User: The target is a HigB family toxin of a type II toxin-antitoxin system, from unclassified Bradyrhizobium (possibly one domain of the full protein).
Target sequence: MRIHGHGLMQKFWTNFPDAEKSLRAWFYEAKAASWNMPAELKAHYRHASILKRGRAVFNICGNKYRLVVHINYDAGIVLIGWLGTHADYDNISAEQI
Starting binder, a nanobody numbered sequentially along the chain: QVQLQESGGGLVQAGGSLRLSCTVSGRTSDIIFMGWFRQAAGKGREFVAAMHWELLLTYHTDSVKGRFTISKDSAKNTMYLQMNSLKPEDTAVYYCAHIEFLVISAGIIEVSNWGQGTQVTVSS

Predicted structure:
Amino acid sequence: MRIHGHGLMQKFWTNFPDAEKSLRAWFYEAKAASWNMPAELKAHYRHASILKRGRAVFNICGNKYRLVVHINYDAGIVLIGWLGTHADYDNISAEQI
Amino acid sequence: QVQLQESGGGLVQAGGSLRLSCTVSGRTSDIIFMGWFRQAAGKGREFVAAMHWELLLTYHTDSVKGRFTISKDSAKNTMYLQMNSLKPEDTAVYYCAHIEFLVISAGIIEVSNWGQGTQVTVSS
Repeated sequence: MRIHGHGLMQKFWTNFPDAEKSLRAWFYEAKAASWNMPAELKAHYRHASILKRGRAVFNICGNKYRLVVHINYDAGIVLIGWLGTHADYDNISAEQI
Repeated sequence: QVQLQESGGGLVQAGGSLRLSCTVSGRTSDIIFMGWFRQAAGKGREFVAAMHWELLLTYHTDSVKGRFTISKDSAKNTMYLQMNSLKPEDTAVYYCAHIEFLVISAGIIEVSNWGQGTQVTVSS
């Protein structure tokens, strides 16, 4: 996949250094992957959540952090849109899910 | 260099509604979060709501949940705060903000730009 928005990952691990190793691992795995549909992503990351409008949520550092992306499967593009704690993710509006 | 201009403040009776607008101009391509803050007389500025500009994820502080709704019109580069069921404790100057980094549970809110503010007064 072609990954955009990696600057947000760098800003996040500057503030949360324990996330760096897991985020780098995710980044290189996603970059090497070729997900053509949500089912292939889910097969690769069985704990990932598939949301409406091409969005997906990944667990980072177990249950500690959440990564939200937007995926254009036809273009093979992943936009890193949001990184936060588990607690902040629980406060996101349900209308987005 | 994002420029922000609020409008829509005013005087309203308790139980009434008001919609604030924030027109966003300048370098808008790198916006991640936009938000609303408010400052009551003699108090600090407090977070009200934020939205992720592209993913349309929204946050609302508990005191406004179910009453206030943050939204945008992408064609107009305008953010809104719809305020329903207004209470006297909602009286404040409301500020539009460009938020560069947001982790609410960690107390991290990095605002790069503020609007001028618009007064909202709710009478009983």
Every structure and outcome discussed here is computed, read from modelled complexes and how their interfaces score, and none is measured.
Start with a double variant in the binder: leucine 57 to histidine in the second CDR, plus serine 105 to histidine in the third. Is the pair likely to be harmful to binding?

Reply: Yes, likely harmful, and by a large margin, so the starting design stays the baseline. Its Leu57 packs against the target's Trp82 and Ile92, while its Ser105 hydrogen-bonds to the target's Thr85 and Asp88. The variant's modelled pose is too uncertain to show what either histidine does. Swapping a greasy side chain for a more polar one may cost packing at 57, but the two mutations can't be separated.

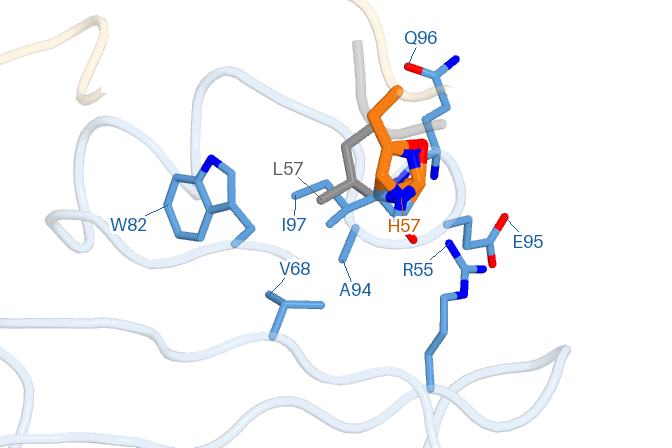
Leucine 57 to histidine, with the old side chain in gray, the new one in orange and target residues including Trp82 and Val68 in blue. Each close-up shows one of several predicted models, with close polar atoms joined by dashes; the description keeps to bonds found in a majority of the models.

User: If we introduced leucine 55 to isoleucine, also in the second CDR, should we expect the binder to improve?

Reply: No, expect no meaningful change; the baseline is kept. Leu55 packs on the target's Arg55, Val68 and Gly81. Ile55 is predicted to keep Val68 and Gly81 but lose Arg55. The two side chains are equally greasy and the same size, which probably explains the near tie.

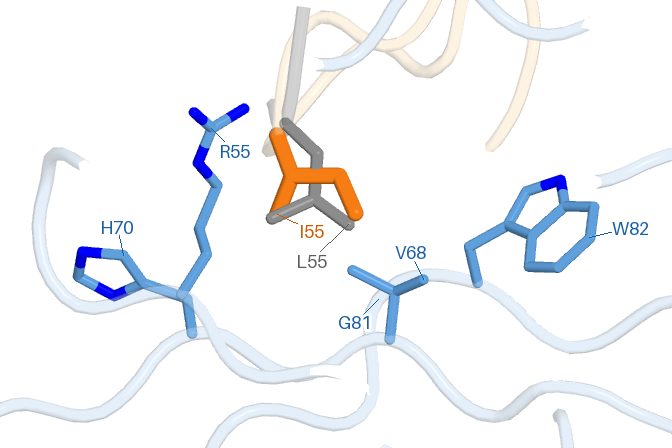
Leucine 55 to isoleucine, drawn with target residues Arg55, Val68 and Gly81 among others.

User: Now leucine 55 to phenylalanine together with serine 105 to glycine. Is the effect on affinity positive, negative, or null?

Reply: Negative, by prediction, and the baseline doesn't move. It has Leu55 against the target's Arg55, Val68 and Gly81, and Ser105 hydrogen-bonded to Thr85 and Asp88. The new pose is not reliable enough to read contacts from. Glycine has no side chain to hydrogen-bond with, a plausible cost, but this pair alone can't say which mutation matters.

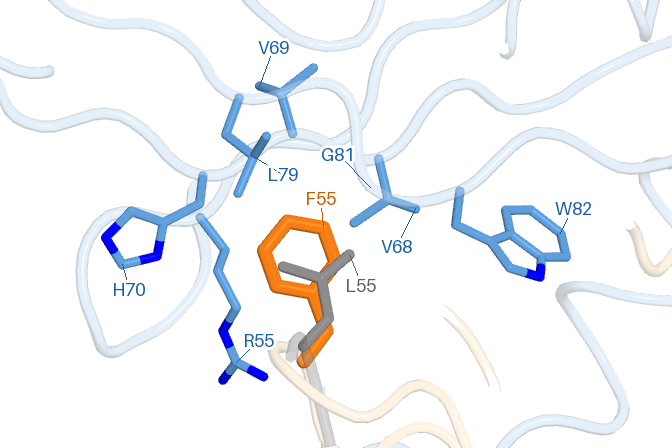
Leucine 55 to phenylalanine, beside target residues including Arg55, Val68 and Trp82.

User: What does phenylalanine 33 to glutamate, in the first CDR, do to binding when combined with leucine 56 to glycine in the second?

Reply: It is predicted to strengthen binding, and this double variant becomes the new baseline. The contacts don't explain why. Phe33 packs on the target's Trp82, whereas Glu33 hardly reaches it. Position 56 has only a marginal contact with the target's Gln96, both before and after. Neither mutation can be given the credit.

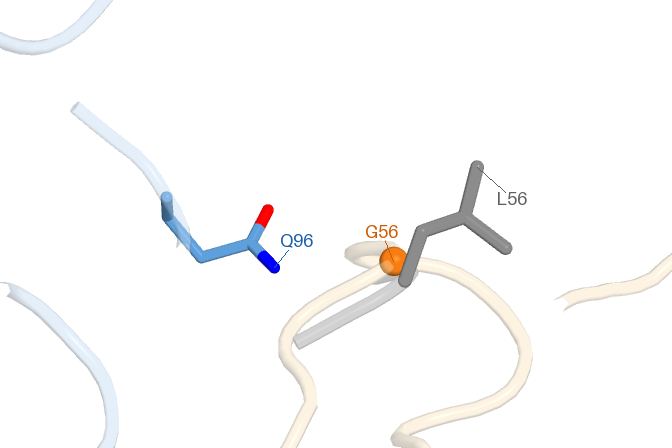
Leucine 56 to glycine, near the target's Gln96.

User: Next, isoleucine 108 to valine, in the third CDR. Is it likely to be harmful?

Reply: Yes, likely harmful, so the baseline holds. Ile108 packs on the target's Asn15 and Phe16; the modelled Val108 only grazes them. Valine is smaller, which probably leaves that contact underfilled. Elsewhere, the binder's Tyr59 gains a hydrogen bond to the target's Asn91 and its Phe101 gains packing on Phe16, while its Leu55 loses the target's Arg55. Those gains don't appear to compensate.

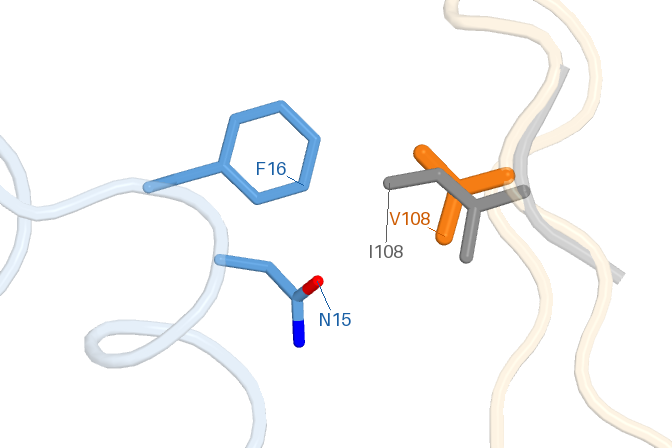
Isoleucine 108 to valine, with the target's Asn15 and Phe16.

User: If we introduced glutamate 33 to tyrosine, should we expect the binder to improve?

Reply: No, expect a decline; Glu33 remains in the baseline. It makes only slight contact with the target's Trp82, so little seems to be at stake. The model places Tyr33 without confidence, however, and the contacts give no reason for the drop.

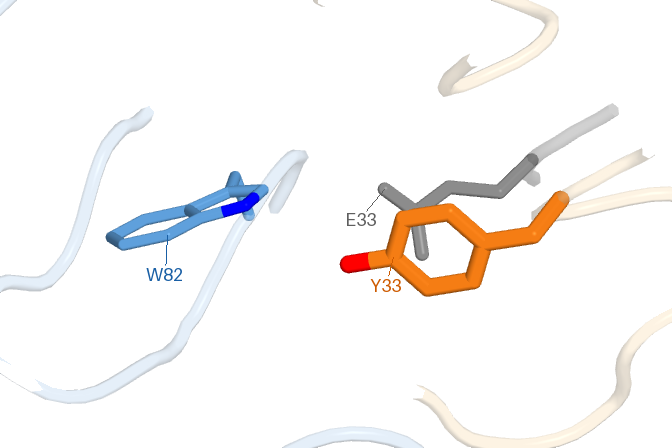
Glutamate 33 to tyrosine, drawn with the target's Trp82.

User: Take serine 105 to glycine on its own. Is the effect on affinity positive, negative, or null?

Reply: Negative, and strongly so in the predictions; the baseline is unchanged. Ser105 hydrogen-bonds to the target's Thr85 and Asp88 through its side chain, and to Asp88 through its backbone as well. Glycine cannot make the side-chain bonds, which is the likely cost, though the variant's pose is too uncertain to show what remains.

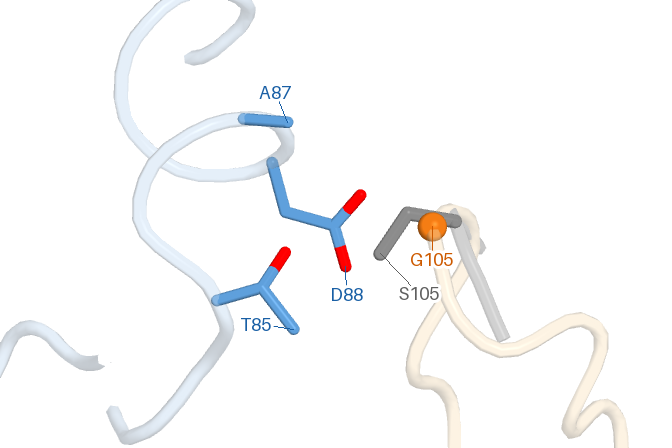
Serine 105 to glycine, beside the target's Thr85, Ala87 and Asp88.

User: And leucine 55 to phenylalanine on its own: what does that do to binding?

Reply: It weakens binding, according to the model, and Leu55 stays. In this baseline Leu55 packs on the target's Arg55, Val68, His70 and Gly81. No trustworthy pose emerges for Phe55. Since isoleucine was roughly neutral here, the bulk of the aromatic ring may be the problem rather than any loss of greasiness.

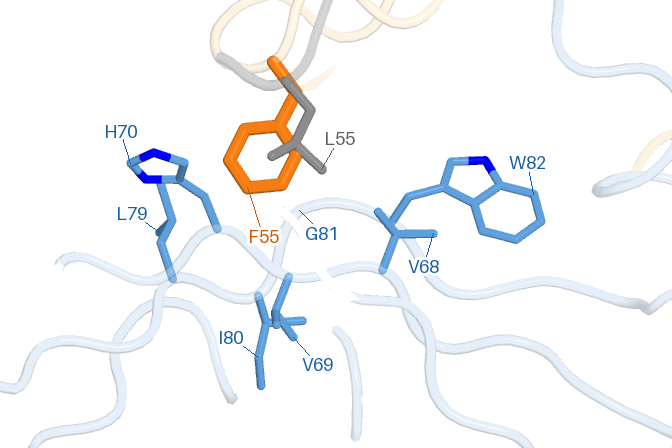
Leucine 55 to phenylalanine, drawn with target residues including Val68, His70 and Gly81.

User: Consider histidine 52 to serine, in the second CDR. Is it likely to be harmful?

Reply: No, likely beneficial, and Ser52 joins the baseline. That is surprising from the contacts: His52 packs on the target's Gly81 and hydrogen-bonds to its backbone, while Ser52 scarcely meets it. The binder's Phe101 does gain packing on the target's Phe16, but that alone doesn't account for the predicted gain.

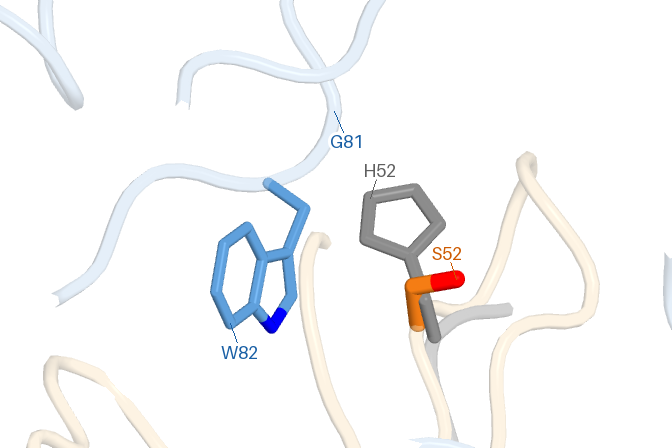
Histidine 52 to serine, near the target's Gly81 and Trp82.

User: If we introduced isoleucine 104 to histidine and serine 105 to valine, neighbours in the third CDR, should we expect the binder to improve?

Reply: No, expect a steep decline, with the baseline left as it is. Both positions keep their backbone hydrogen bonds to the target's Asp88. Val105 also packs on Ala87 and Asp88, but the side-chain hydrogen bonds of Ser105 to Thr85 and Asp88 are gone. Valine's side chain can't form them, a probable part of the loss, although His104 may contribute too.

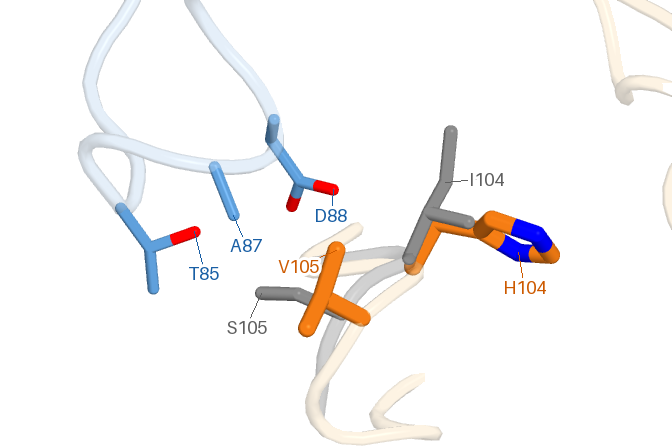
Isoleucine 104 to histidine and serine 105 to valine, with the target's Thr85, Ala87 and Asp88.

User: Phenylalanine 101 to asparagine, also in the third CDR: is the effect on affinity positive, negative, or null?

Reply: Negative, with a large predicted drop, so Phe101 stays in the baseline. It packs on the target's Leu8, Lys11, Phe12, Asn15 and Phe16. Asparagine is smaller and polar, so it probably can't replace that broad greasy contact. Its own pose is not dependable.

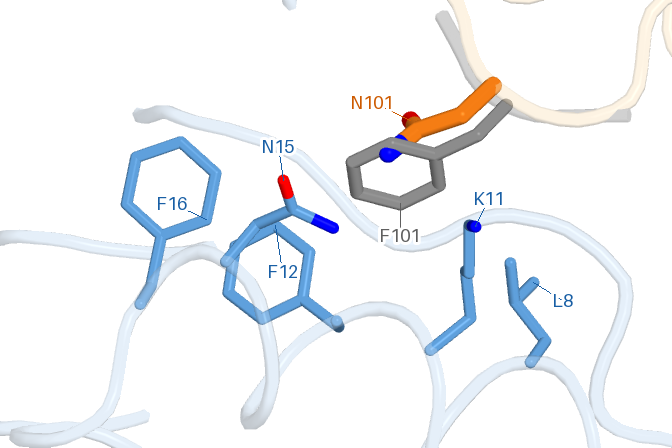
Phenylalanine 101 to asparagine, laid onto the earlier design's pose, with target residues including Leu8, Phe12 and Phe16.

User: What does leucine 55 to isoleucine do to binding when isoleucine 104 to valine comes with it?

Reply: It weakens binding greatly in the predictions, and neither mutation is kept. Leu55 now makes a backbone hydrogen bond to the target's Arg55 and packs on Val68, His70 and Gly81; Ile104 makes a backbone hydrogen bond to Asp88. The variant's contacts can't be read with confidence. Isoleucine 55 alone was about neutral in an earlier baseline, which casts some suspicion on Val104 or on the combination, but doesn't settle it.

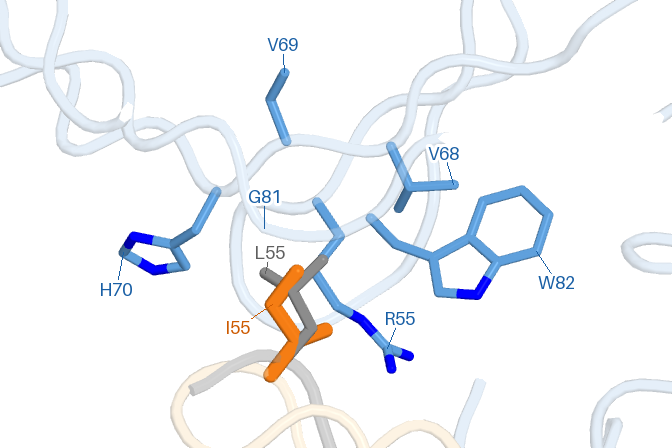
Leucine 55 to isoleucine, laid onto the earlier design's pose, with target residues including Arg55, Val68 and His70.

User: Try glutamate 33 to tyrosine again, now that the baseline carries Ser52. Is it likely to be harmful?

Reply: No, likely beneficial this time, and Tyr33 enters the baseline. Glu33 had only a faint contact with the target's Trp82. Tyr33 is modelled packing on Leu8 and Trp82, with its side chain hydrogen-bonded to the backbone of Leu83. An aromatic ring with a hydroxyl suits a spot offering both kinds of contact. The same mutation looked worse with His52 present, so its value may depend on Ser52.

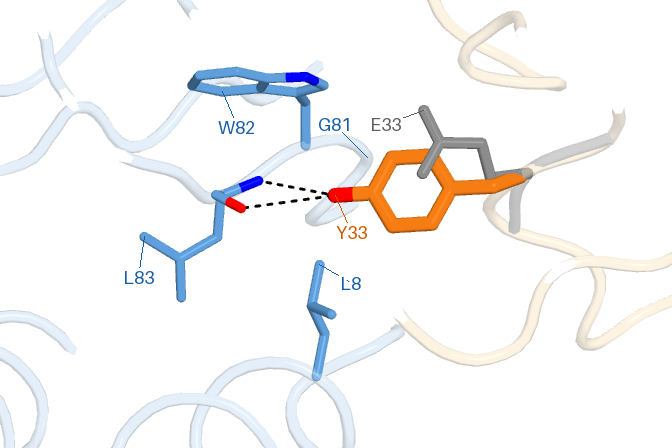
Glutamate 33 to tyrosine, with the target's Leu8, Gly81, Trp82 and Leu83.

User: If we introduced valine 103 to isoleucine and isoleucine 104 to asparagine, should we expect the binder to improve?

Reply: No, expect a large decline; the baseline stands. Ile103 keeps Val103's packing on the target's Phe12 and Phe16, and Asn104 keeps the backbone hydrogen bond to Asp88. Losses appear nearby instead: the binder's Ile32 leaves the target's Leu8, and its Ala106 leaves Phe16. Such modest shifts don't fully explain so large a drop, nor show which mutation causes it.

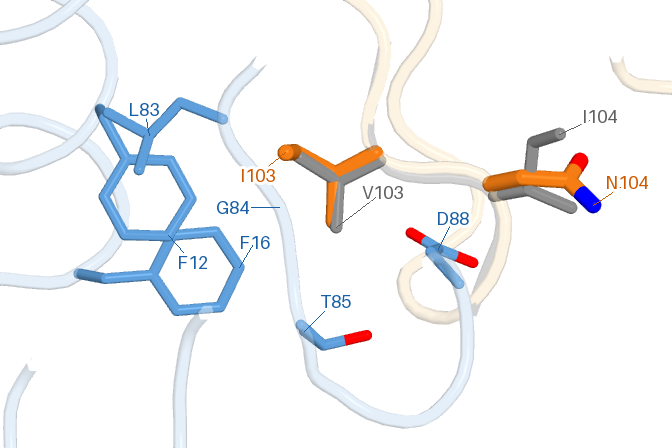
Valine 103 to isoleucine and isoleucine 104 to asparagine, with target residues including Phe12, Phe16 and Asp88.

User: Leucine 55 to tryptophan with phenylalanine 101 to leucine: is the effect on affinity positive, negative, or null?

Reply: Negative, again by a wide predicted margin, and the baseline is retained. Trp55 still packs on the target's Arg55, Val68, Val69, His70 and Gly81, but the backbone hydrogen bond to Arg55 disappears. Leu101 keeps Phe12 and Asn15 while losing Leu8 and Lys11, and the binder's Glu110 loses its salt bridge with Lys11. Leucine's smaller side chain may cover less of the helical surface, but the two mutations remain entangled.

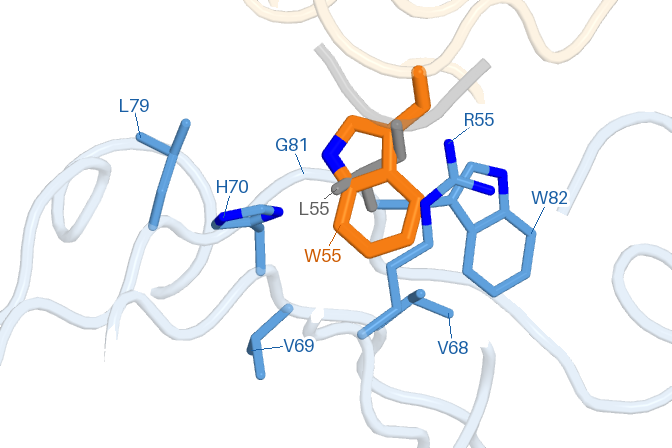
Leucine 55 to tryptophan, with target residues including Arg55, Val68 and His70.

User: What does tyrosine 33 to phenylalanine do to binding, paired with valine 103 to isoleucine?

Reply: It weakens binding, by prediction, so both original residues remain in the baseline. Phe33 keeps the target's Trp82 but loses Leu8 and the hydrogen bond to the backbone of Leu83, which it has no hydroxyl to make. Ile103 packs on Phe12 and Phe16 just as Val103 does. The lost hydrogen bond is a plausible cause, though the pairing prevents a firm verdict.

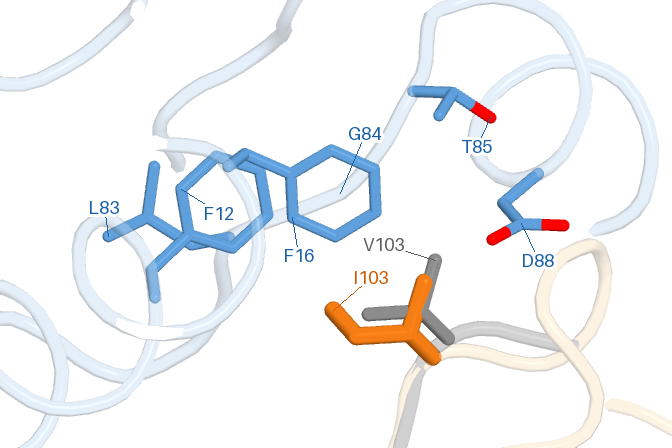
Valine 103 to isoleucine, with target residues including Phe12 and Phe16.

User: Return to leucine 55 to phenylalanine, alone in the current baseline. Is it likely to be harmful?

Reply: Yes, likely very harmful, and Leu55 is kept. This time the contacts are readable. Phe55 packs on the target's Val68, Val69, His70, Leu79 and Gly81, but gives up Arg55, including the backbone hydrogen bond. The binder's Tyr33 also loses Leu8. The larger ring probably disturbs its surroundings more than its added packing repays.

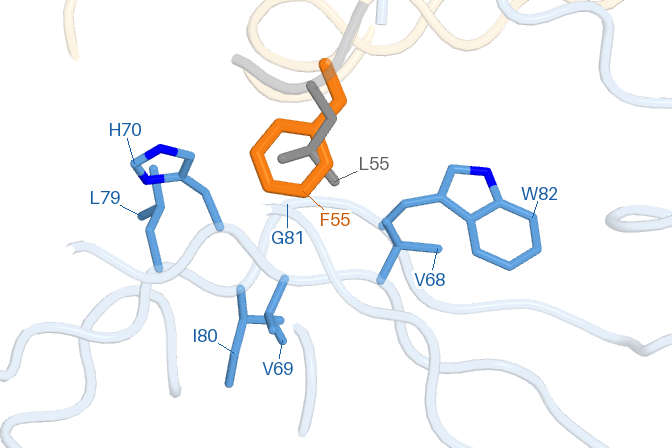
Leucine 55 to phenylalanine, with target residues including Val69, His70 and Leu79.

User: If we introduced leucine 55 to tyrosine and threonine 58 to leucine, both in the second CDR, should we expect the binder to improve?

Reply: No, expect a sharp decline, with no change to the baseline. Tyr55 gains a side-chain hydrogen bond to the backbone of the target's Leu79, but loses Arg55, Val68 and Val69. Leu58 loses the backbone-to-backbone hydrogen bond that Thr58 shares with Ser93. Tyr33 also drops its contacts with Leu8 and Leu83. Tyrosine's bulk may be part of the trouble, but the shares of the two mutations are unknown.

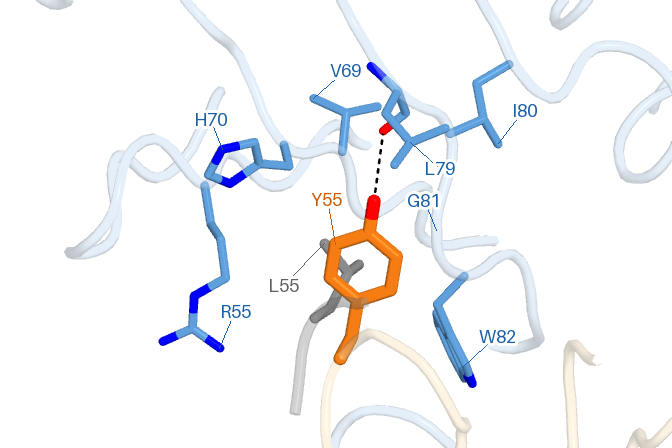
Leucine 55 to tyrosine, with target residues including Arg55, His70 and Leu79.

User: Tyrosine 59 to phenylalanine, in the second CDR: is the effect on affinity positive, negative, or null?

Reply: Null, or close to it, in the predictions, so the baseline keeps Tyr59. There it packs on the target's Asn91; Phe59 only brushes Asp88. The mutation removes just a hydroxyl, and that hydroxyl makes no hydrogen bond to the target in this baseline, which fits the small effect.

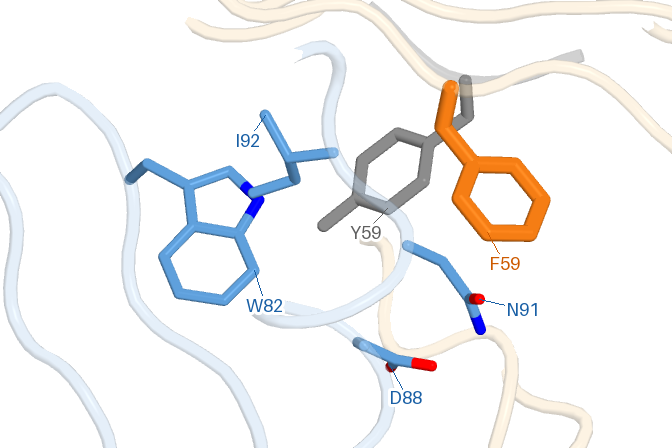
Tyrosine 59 to phenylalanine, with the target's Trp82, Asp88, Asn91 and Ile92.

User: Which design is best overall, and how does it differ from the start?

Reply: The best is the baseline carrying Tyr33, Ser52 and Gly56 in place of Phe33, His52 and Leu56. It is predicted to be far better than the start, with a confidently modelled interface.
Final binder sequence: QVQLQESGGGLVQAGGSLRLSCTVSGRTSDIIYMGWFRQAAGKGREFVAAMSWELGLTYHTDSVKGRFTISKDSAKNTMYLQMNSLKPEDTAVYYCAHIEFLVISAGIIEVSNWGQGTQVTVSS

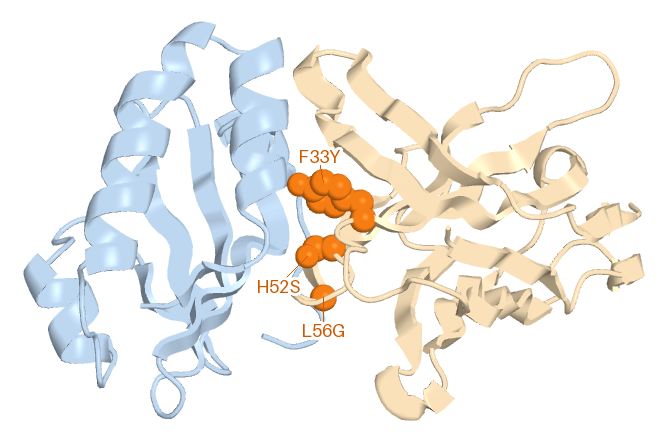
The whole final complex, with the target in pale blue, the binder in pale orange and the side chains that differ from the start as orange spheres.

User: So what does this target want from a binder?

Reply: The predictions favor greasy side chains at two patches, with precise hydrogen bonds between them. On the target's strands, around Arg55, Val68, His70, Gly81 and Trp82, binder position 55 wants leucine. Isoleucine alone was tolerated in the starting design, but phenylalanine fell short each time, and tryptophan and tyrosine failed in pairs. Leu57 packs nearby; histidine there was tested only alongside another mutation.

On the target's helical face, around Leu8, Lys11, Phe12, Asn15 and Phe16, position 101 wants a large aromatic, and asparagine should be avoided. Position 108 favors isoleucine over the smaller valine. Val103 and Ala106 add packing, and Glu110 pairs its charge with Lys11.

By Thr85 and Asp88, position 105 wants a small side chain that can hydrogen-bond: serine fits, glycine is costly, and histidine and valine did poorly in company. Every change to Ile104 came in a poor pair, so keeping it is the cautious choice.

Position 33 favors tyrosine once serine sits at 52. Ser52 itself is favored without a clear reason from its contacts, and Gly56 arrived in a helpful pair, so its own value is unproven. Tyr59 can lose its hydroxyl at little expected cost. Above all, retest a mutation when its neighbours change, because its predicted effect can change too.